Mutating a minibinder against a UspA domain

The starting design was a 67-residue minibinder that sat against a UspA domain-containing protein from Desulfatiglans, with its second helix on a target helix and its first strand paired with a target strand. Nothing was measured at the bench: all structures and outcomes were computed.

Target sequence: MLHRILVIFENRKVHRPAVVYARELALRMDAEVTFLMIAEMAFAGTSLLGSNRHRIRRIEEEMGAVLGAFAADFLKDGISAGVALRVGDAAQELLKFLAERPPFQTVLWGSSAALPESGPGRRAHWIIRVAGNLECPLMAVAGRSASAQPAGKTETT

Starting binder: MKKKLRKKFLKMLKKVFKHDHDFQEIYLDLFEKLSEEDDFSLFFFNKGEMLIFENDNGKYRIRRIRQ

In silico complex, binder last:
């Protein structure tokens, strides 16, 4: 079985160092890559529920172009790469996406330099809530270390 | 990076990737390579814990944070 890498994006946010890291991983692991972008329902429409179909199509076309460019670049490097687009509740859409496919061994957050923060008394970001259902760790990369890390227990060893 | 610190990084990676020693070395080698030109951080999140490999101006660190 080939090693399978998933790179997850939300709401058109692209953190390009994650794409670079995924390329380097795929080359070293001889892996295939899937680029998944999830647009949440609130981002897909403005305020009128009845007109959401047109906006969803526009978002899908726009997201497809972005992810398609990544996949085309990977294919030029000899990396098997695919694109998937989902619109809806991000947690539910990711879980459905995973259930339809063979497992991924590497899952990489593609939308920011750090994993989304969970503040005290705040509901955790959807990717953090779903991370417990992954069979592998959720990964992220930053090109420069962000000094503003969330409060928590720190073990330096 | 120094040999002792690299062993510490690998030990912490074993807590995250128990079944694939080749991947552990690949993640670490790539972290070091990408750190050659600029600061770089690699984050792993598993079961409410975050493991962070950092290179801050040539100073390598490993941190473990409970979320």
């Amino acid at each position: 079985m080939l090693h399978r890498i998933l790179v997850i994006f939300e709401n058109r946010k692209v953190h390009r160092p994650a794409v670079v890291y995924a390329r380097e991983l795929a080359l070293r692991m001889d892996a295939e890559v899937t680029f998944l972008m999830i647009a949440e329902m609130a981002f897909a429409g403005t305020s009128l529920l009845g007109s959401n179909r047109h906006r969803i199509r526009r978002i899908e076309e726009e997201m497809g172009a972005v992810l398609g460019a990544f996949a085309a670049d990977f294919l030029k490097d000899g990396i098997s790469a695919g694109v998937a687009l989902r619109v809806g509740d991000a947690a539910q859409e990711l879980l459905k996406f995973l259930a339809e496919r063979p497992p991924f061994q590497t899952v990489l957050w593609g939308s920011s330099a750090a994993l989304p923060e969970s503040g005290p008394g705040r509901r955790a970001h959807w990717i953090i809530r779903v991370a417990g259902n992954l069979e592998c760790p959720l990964m992220a990369v930053a090109g420069r270390s962000a000094s503003a890390q969330p409060a928590g227990k720190t073990e330096t060893t | 990076m120094k040999k002792k610190l690299r062993k510490k990084f690998l030990k912490m990676l074993k807590k995250v990737f128990k079944h694939d020693h080749d991947f552990q070395e690949i993640y670490l080698d790539l972290f070091e390579k990408l750190s050659e030109e600029d600061d770089f951080s690699l984050f792993f999140f598993n079961k409410g814990e975050m493991l962070i490999f950092e290179n801050d101006n040539g100073k390598y660190r490993i941190r473990r944070i409970r979320q």

The binder's F23, I26, Y27, L30 and L34 covered the target helix from Y21 to M29. Its S41, F43 and F45 formed backbone hydrogen bonds with target A142, A140 and L138. Each step mutated the template, meaning the best design so far, and only improvements were carried forward.

In the first step, F23M/F45L was predicted to be severely damaging. F23 had rested on target H3 and M29, and F45 on target L115, I128 and A131. The variant could not be placed reliably, perhaps because two separate patches lost an aromatic ring at once.

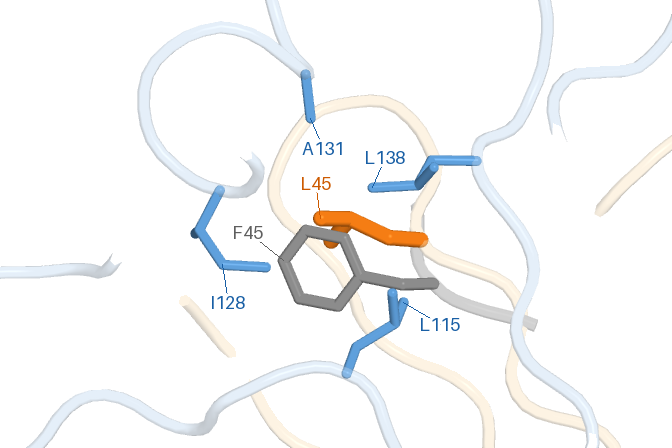
F45L near target L115, I128 and A131, with the old side chain gray, the new one orange and target residues blue. The close-ups each come from a single predicted structure, whose polar contacts are dashed; the text follows the consensus of the predictions, so the two can differ.

The calculation strongly disfavored L42K/E54M. L42 had lain against target Y21, while E54 had no lasting contact, and no dependable complex emerged. Burying a lysine charge could have been costly, although the two mutations were not separated.

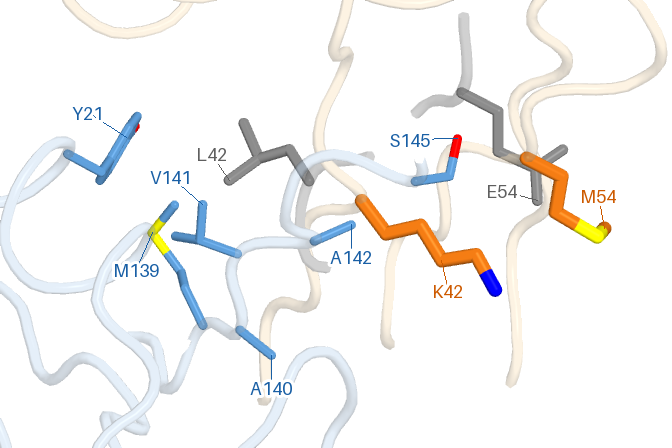
L42K/E54M, shown with target Y21, M139 and V141.

With K8P/L30V/F43L, the modelled interaction got much weaker. The binder shifted, V30 lost leucine's contacts with target Y21 and E24, and L43 met target L115 without the backbone bond to A140. Position 8 stayed off the interface, but proline there may have disturbed the first helix.

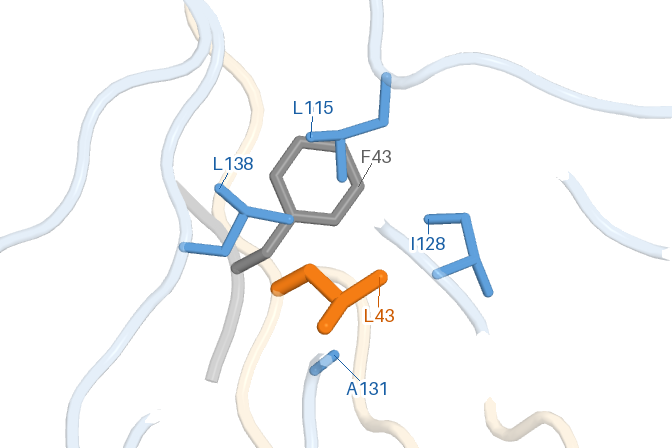
F43L near target L115, I128 and L138, with the old binder overlaid on the new pose.

L30G/K33I/F45I was expected to reduce affinity sharply. It removed a positive charge near target R28, but also stripped the side chain covering target Y21, E24 and L25 and replaced the ring at position 45. No credible pose remained, so the lost packing presumably outweighed any electrostatic relief.

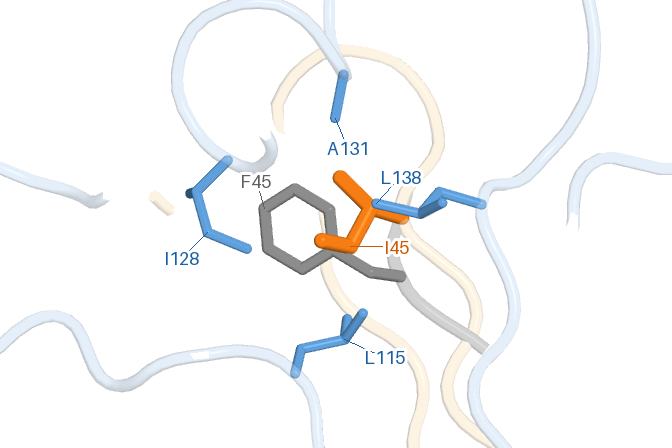
F45I with target L115, I128, A131 and L138.

D39A/I52H was predicted to be highly deleterious. Alanine could not keep D39's salt bridge to target R144, and the binder's placement became uncertain. I52 had made no consistent target contact, so any harm from histidine may have come through the binder's own fold.

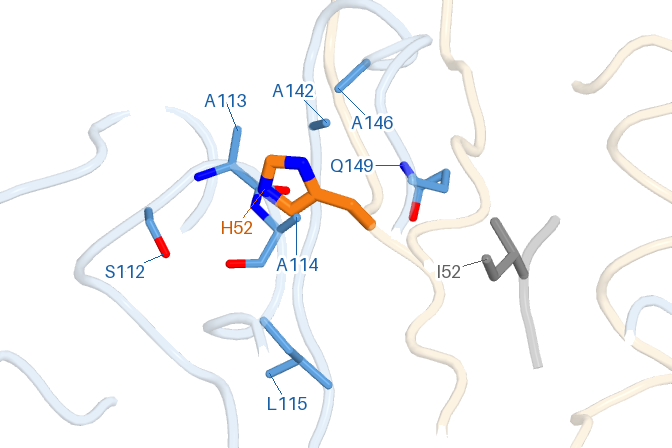
I52H near target A114, L115 and A142, with the variant overlaid on the earlier pose.

Y27A/F40A/R63A made the modelled interaction far weaker. Y27 had touched target L25, M29 and M139 and hydrogen-bonded to T106, while F40 had met target Y21, V141 and A142. Alanines at those two positions hardly reached the surface, and the binder moved. Position 63 remained outside the interface.

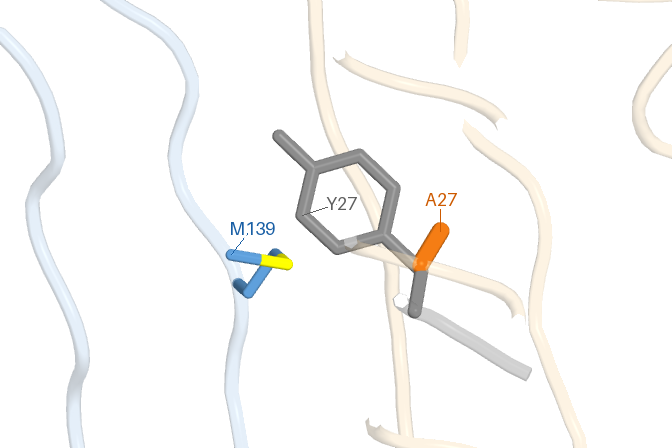
Y27A beside target M139, with the old binder overlaid on the new pose.

F17Q/Y27Q/F43Y was predicted to be advantageous and became the template. In a shifted pose, Q17 still met target P137, and Y43 kept the backbone bond while trading target V141 for L115. Binder H19 gained a hydrogen bond to the backbone of target Q105. Q27 only brushed the target, suggesting that tyrosine there was dispensable in this setting, though no single mutation could take the credit.

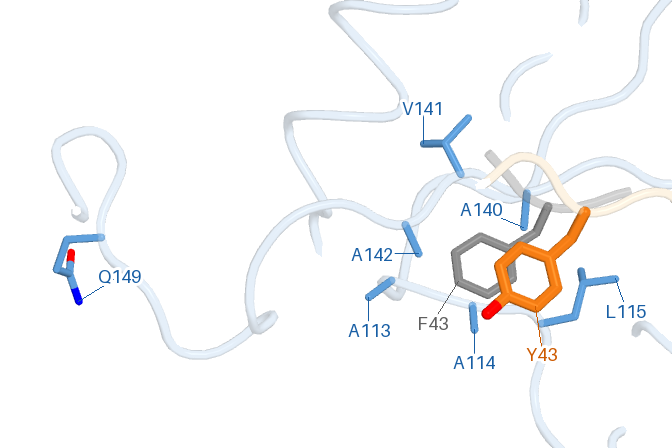
F43Y among target A114, L115, A140 and A142.

On this template, L30F/L34M was strongly disfavored by the calculation. F30 lost leucine's contact with target L25, and M34 let go of target Y21. The two leucines probably fitted this helical surface better than a rigid ring and a flexible chain.

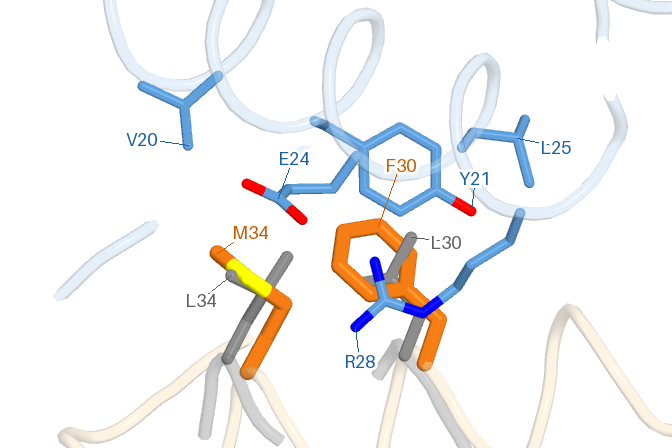
L30F/L34M facing target Y21, E24, L25 and R28.

D38F/F44L was predicted to be neutral and was not kept. Position 38 exchanged a salt bridge with target R144 for packing against P17 and V20, while L44 preserved the contact with target M139. The binder moved, and gains and losses apparently balanced.

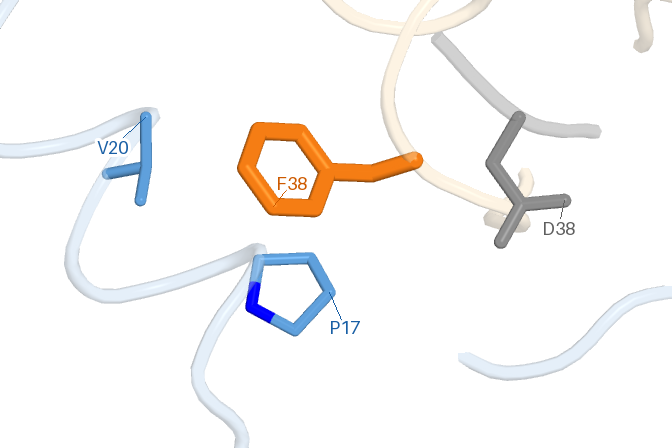
D38F beside target P17 and V20, with the old binder overlaid on the new pose.

F23L/D39G was expected to enhance affinity, and both mutations were carried forward. L23 retained target H3, L25 and M29, so those contacts did not require a ring. G39 gave up the salt bridge to target R144, while its neighbor F40 gained target P17 and V20. Glycine may have let the loop settle differently, although it was never tried alone.

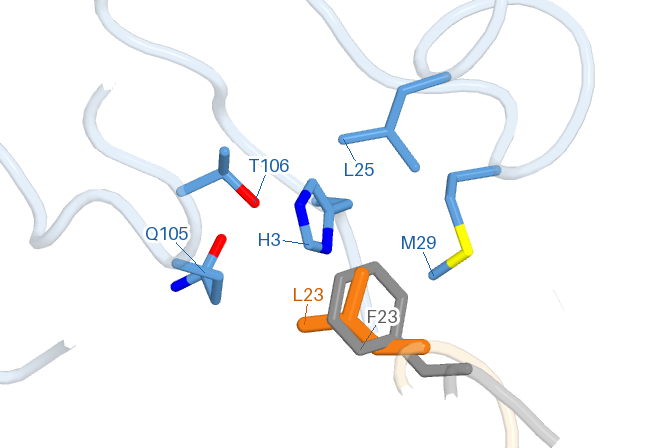
F23L against target H3, L25 and M29.

For D22Y/L30Y/Y43L, the modelled interaction got much weaker. Y22 gained packing against target M29, but Y30 lost target L25 and L43 lost target A142. Binder L34 also came away from the target helix, possibly displaced by the bulkier residue one turn away.

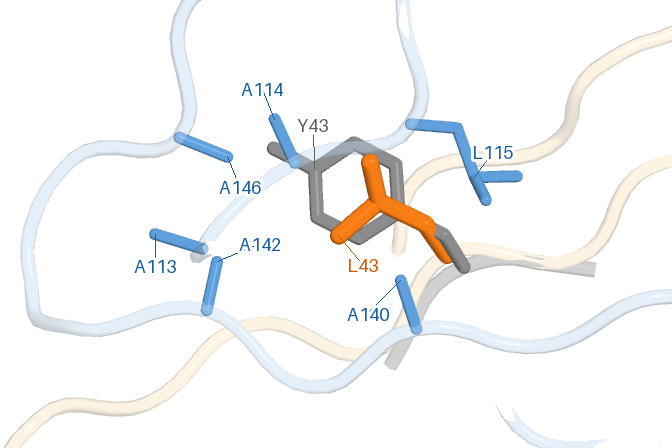
Y43L among target A114, A140 and A142.

L42Y/F45E was predicted to be deleterious. Y42 added a hydrogen bond to target Y21, and E45 kept the strand pairing but lost target L115. A carboxylate against the nonpolar target residues I128, A131 and L138 was a plausible cost, though the tyrosine could also have contributed.

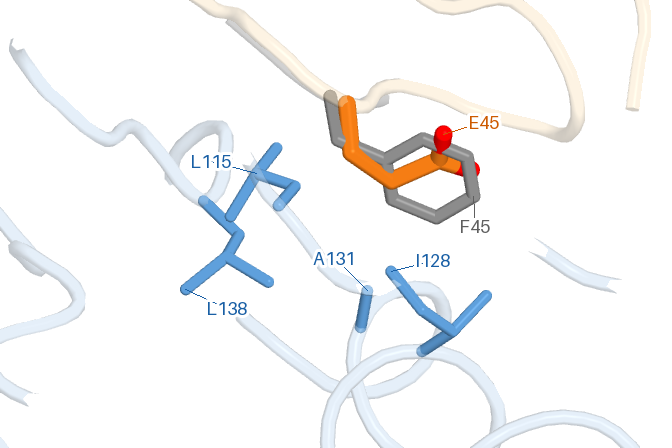
F45E beside target L115, I128, A131 and L138.

The single mutation D22K was predicted to be tolerated, with no real gain, and the template stayed as it was. Lysine lay against target M29, which aspartate had only grazed. Since reversing the charge changed so little, this position seemed peripheral.

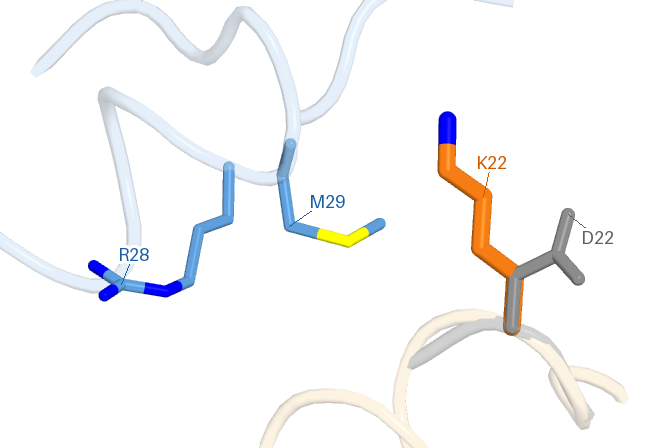
D22K near target R28 and M29.

The calculation heavily disfavored K18T/L30M/L34A. M30 met target Y21 and M139 but left E24, L25 and R28, and A34 scarcely reached target Y21. T18 made only a glancing contact with target P137. As the binder shifted, its L23 and I26 both lost target M29, suggesting that leucines 30 and 34 had helped hold the helix in place.

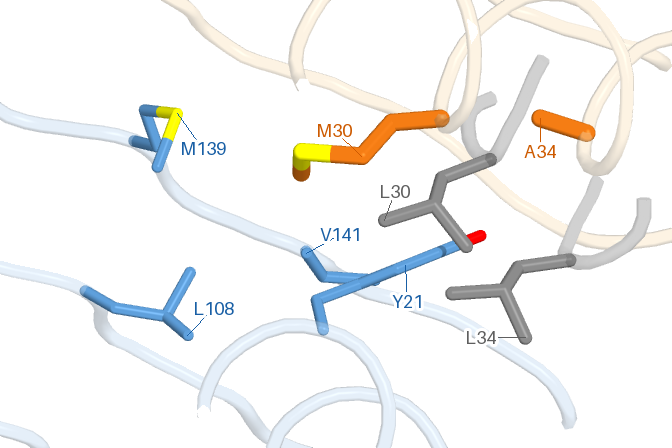
L30M/L34A near target Y21, M139 and V141, with the old binder overlaid on the new pose.

M50W was predicted to be beneficial and entered the template. Tryptophan kept target L115 and added P116, a good partner in principle because proline stacks well on aromatic rings. Binder Y43 also gained target P116 and a hydrogen bond to E117, although F45 lost target L115. This gain belonged to one mutation, which seemed to act partly through its neighbors.

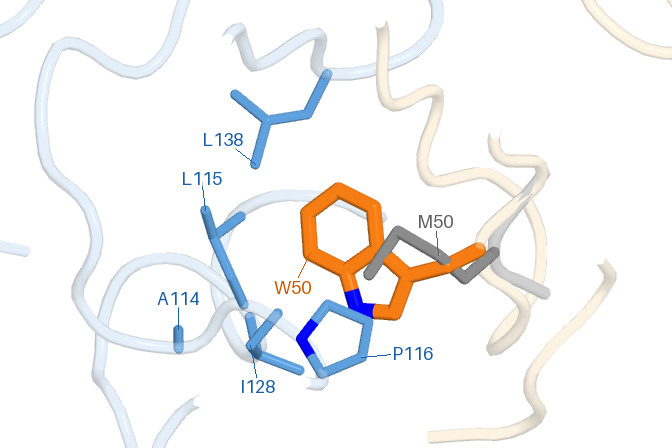
M50W beside target L115 and P116.

With V16A, the modelled interaction got weaker. Both valine and alanine only skimmed target P137, so the local contacts did not explain the result. Elsewhere, binder Y43 lost target P116 and E117, hinting at an indirect effect.

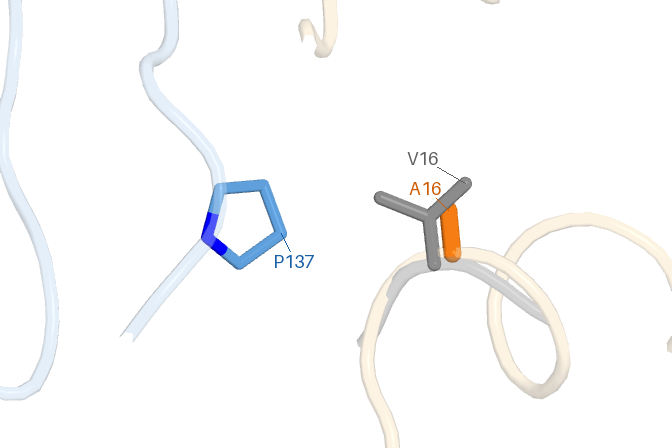
V16A near target P137.

L30F/R66E was expected to reduce affinity greatly. F30 reached the same target residues as leucine, but binder L34 lost target Y21 and binder F40 lost target P17. E66 gave up faint contacts with target R122 and R123. The ring may have unsettled nearby packing, though the charge reversal could not be excluded as a cause.

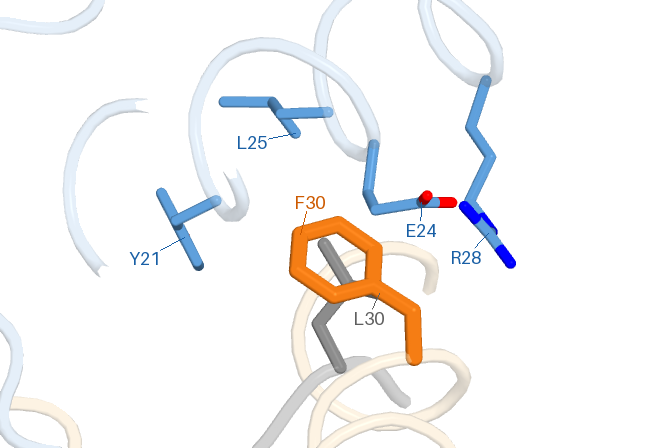
L30F facing target Y21, E24, L25 and R28.

The best design overall carried F17Q/F23L/Y27Q/D39G/F43Y/M50W. The calculation favored it strongly over the start and modelled its interface with confidence.

Final binder: MKKKLRKKFLKMLKKVQKHDHDLQEIQLDLFEKLSEEDGFSLYFFNKGEWLIFENDNGKYRIRRIRQ

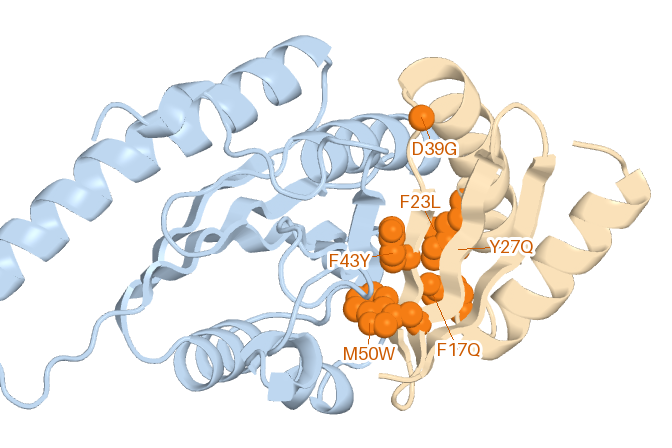
The whole final complex, with the target pale blue, the binder pale orange and side chains that differ from the start as orange spheres.

Against this target, the predictions favored a binder that combined helix packing with strand pairing. On the helix, they favored aliphatic side chains at binder positions 23, 26, 30 and 34, covering the target from Y21 to M29. Leucine looked safest at 30: every variant that replaced it, whether with a smaller, aromatic or more flexible residue, fared far worse, although each carried other mutations too.

Along the strand, the favored design kept backbone bonds from positions 41, 43 and 45 to target A142, A140 and L138, with hydrophobic residues at 42 and 44. It had phenylalanine at 40 and 45, glycine at 39, and Y43 and W50 against the target loop from L115 to E117, with tryptophan the most clearly isolated gain. The predictions argued against trimming V16 and, on the less direct evidence of combined mutations, against charges at 42 or 45 and smaller side chains at 34, 40, 43 or 45.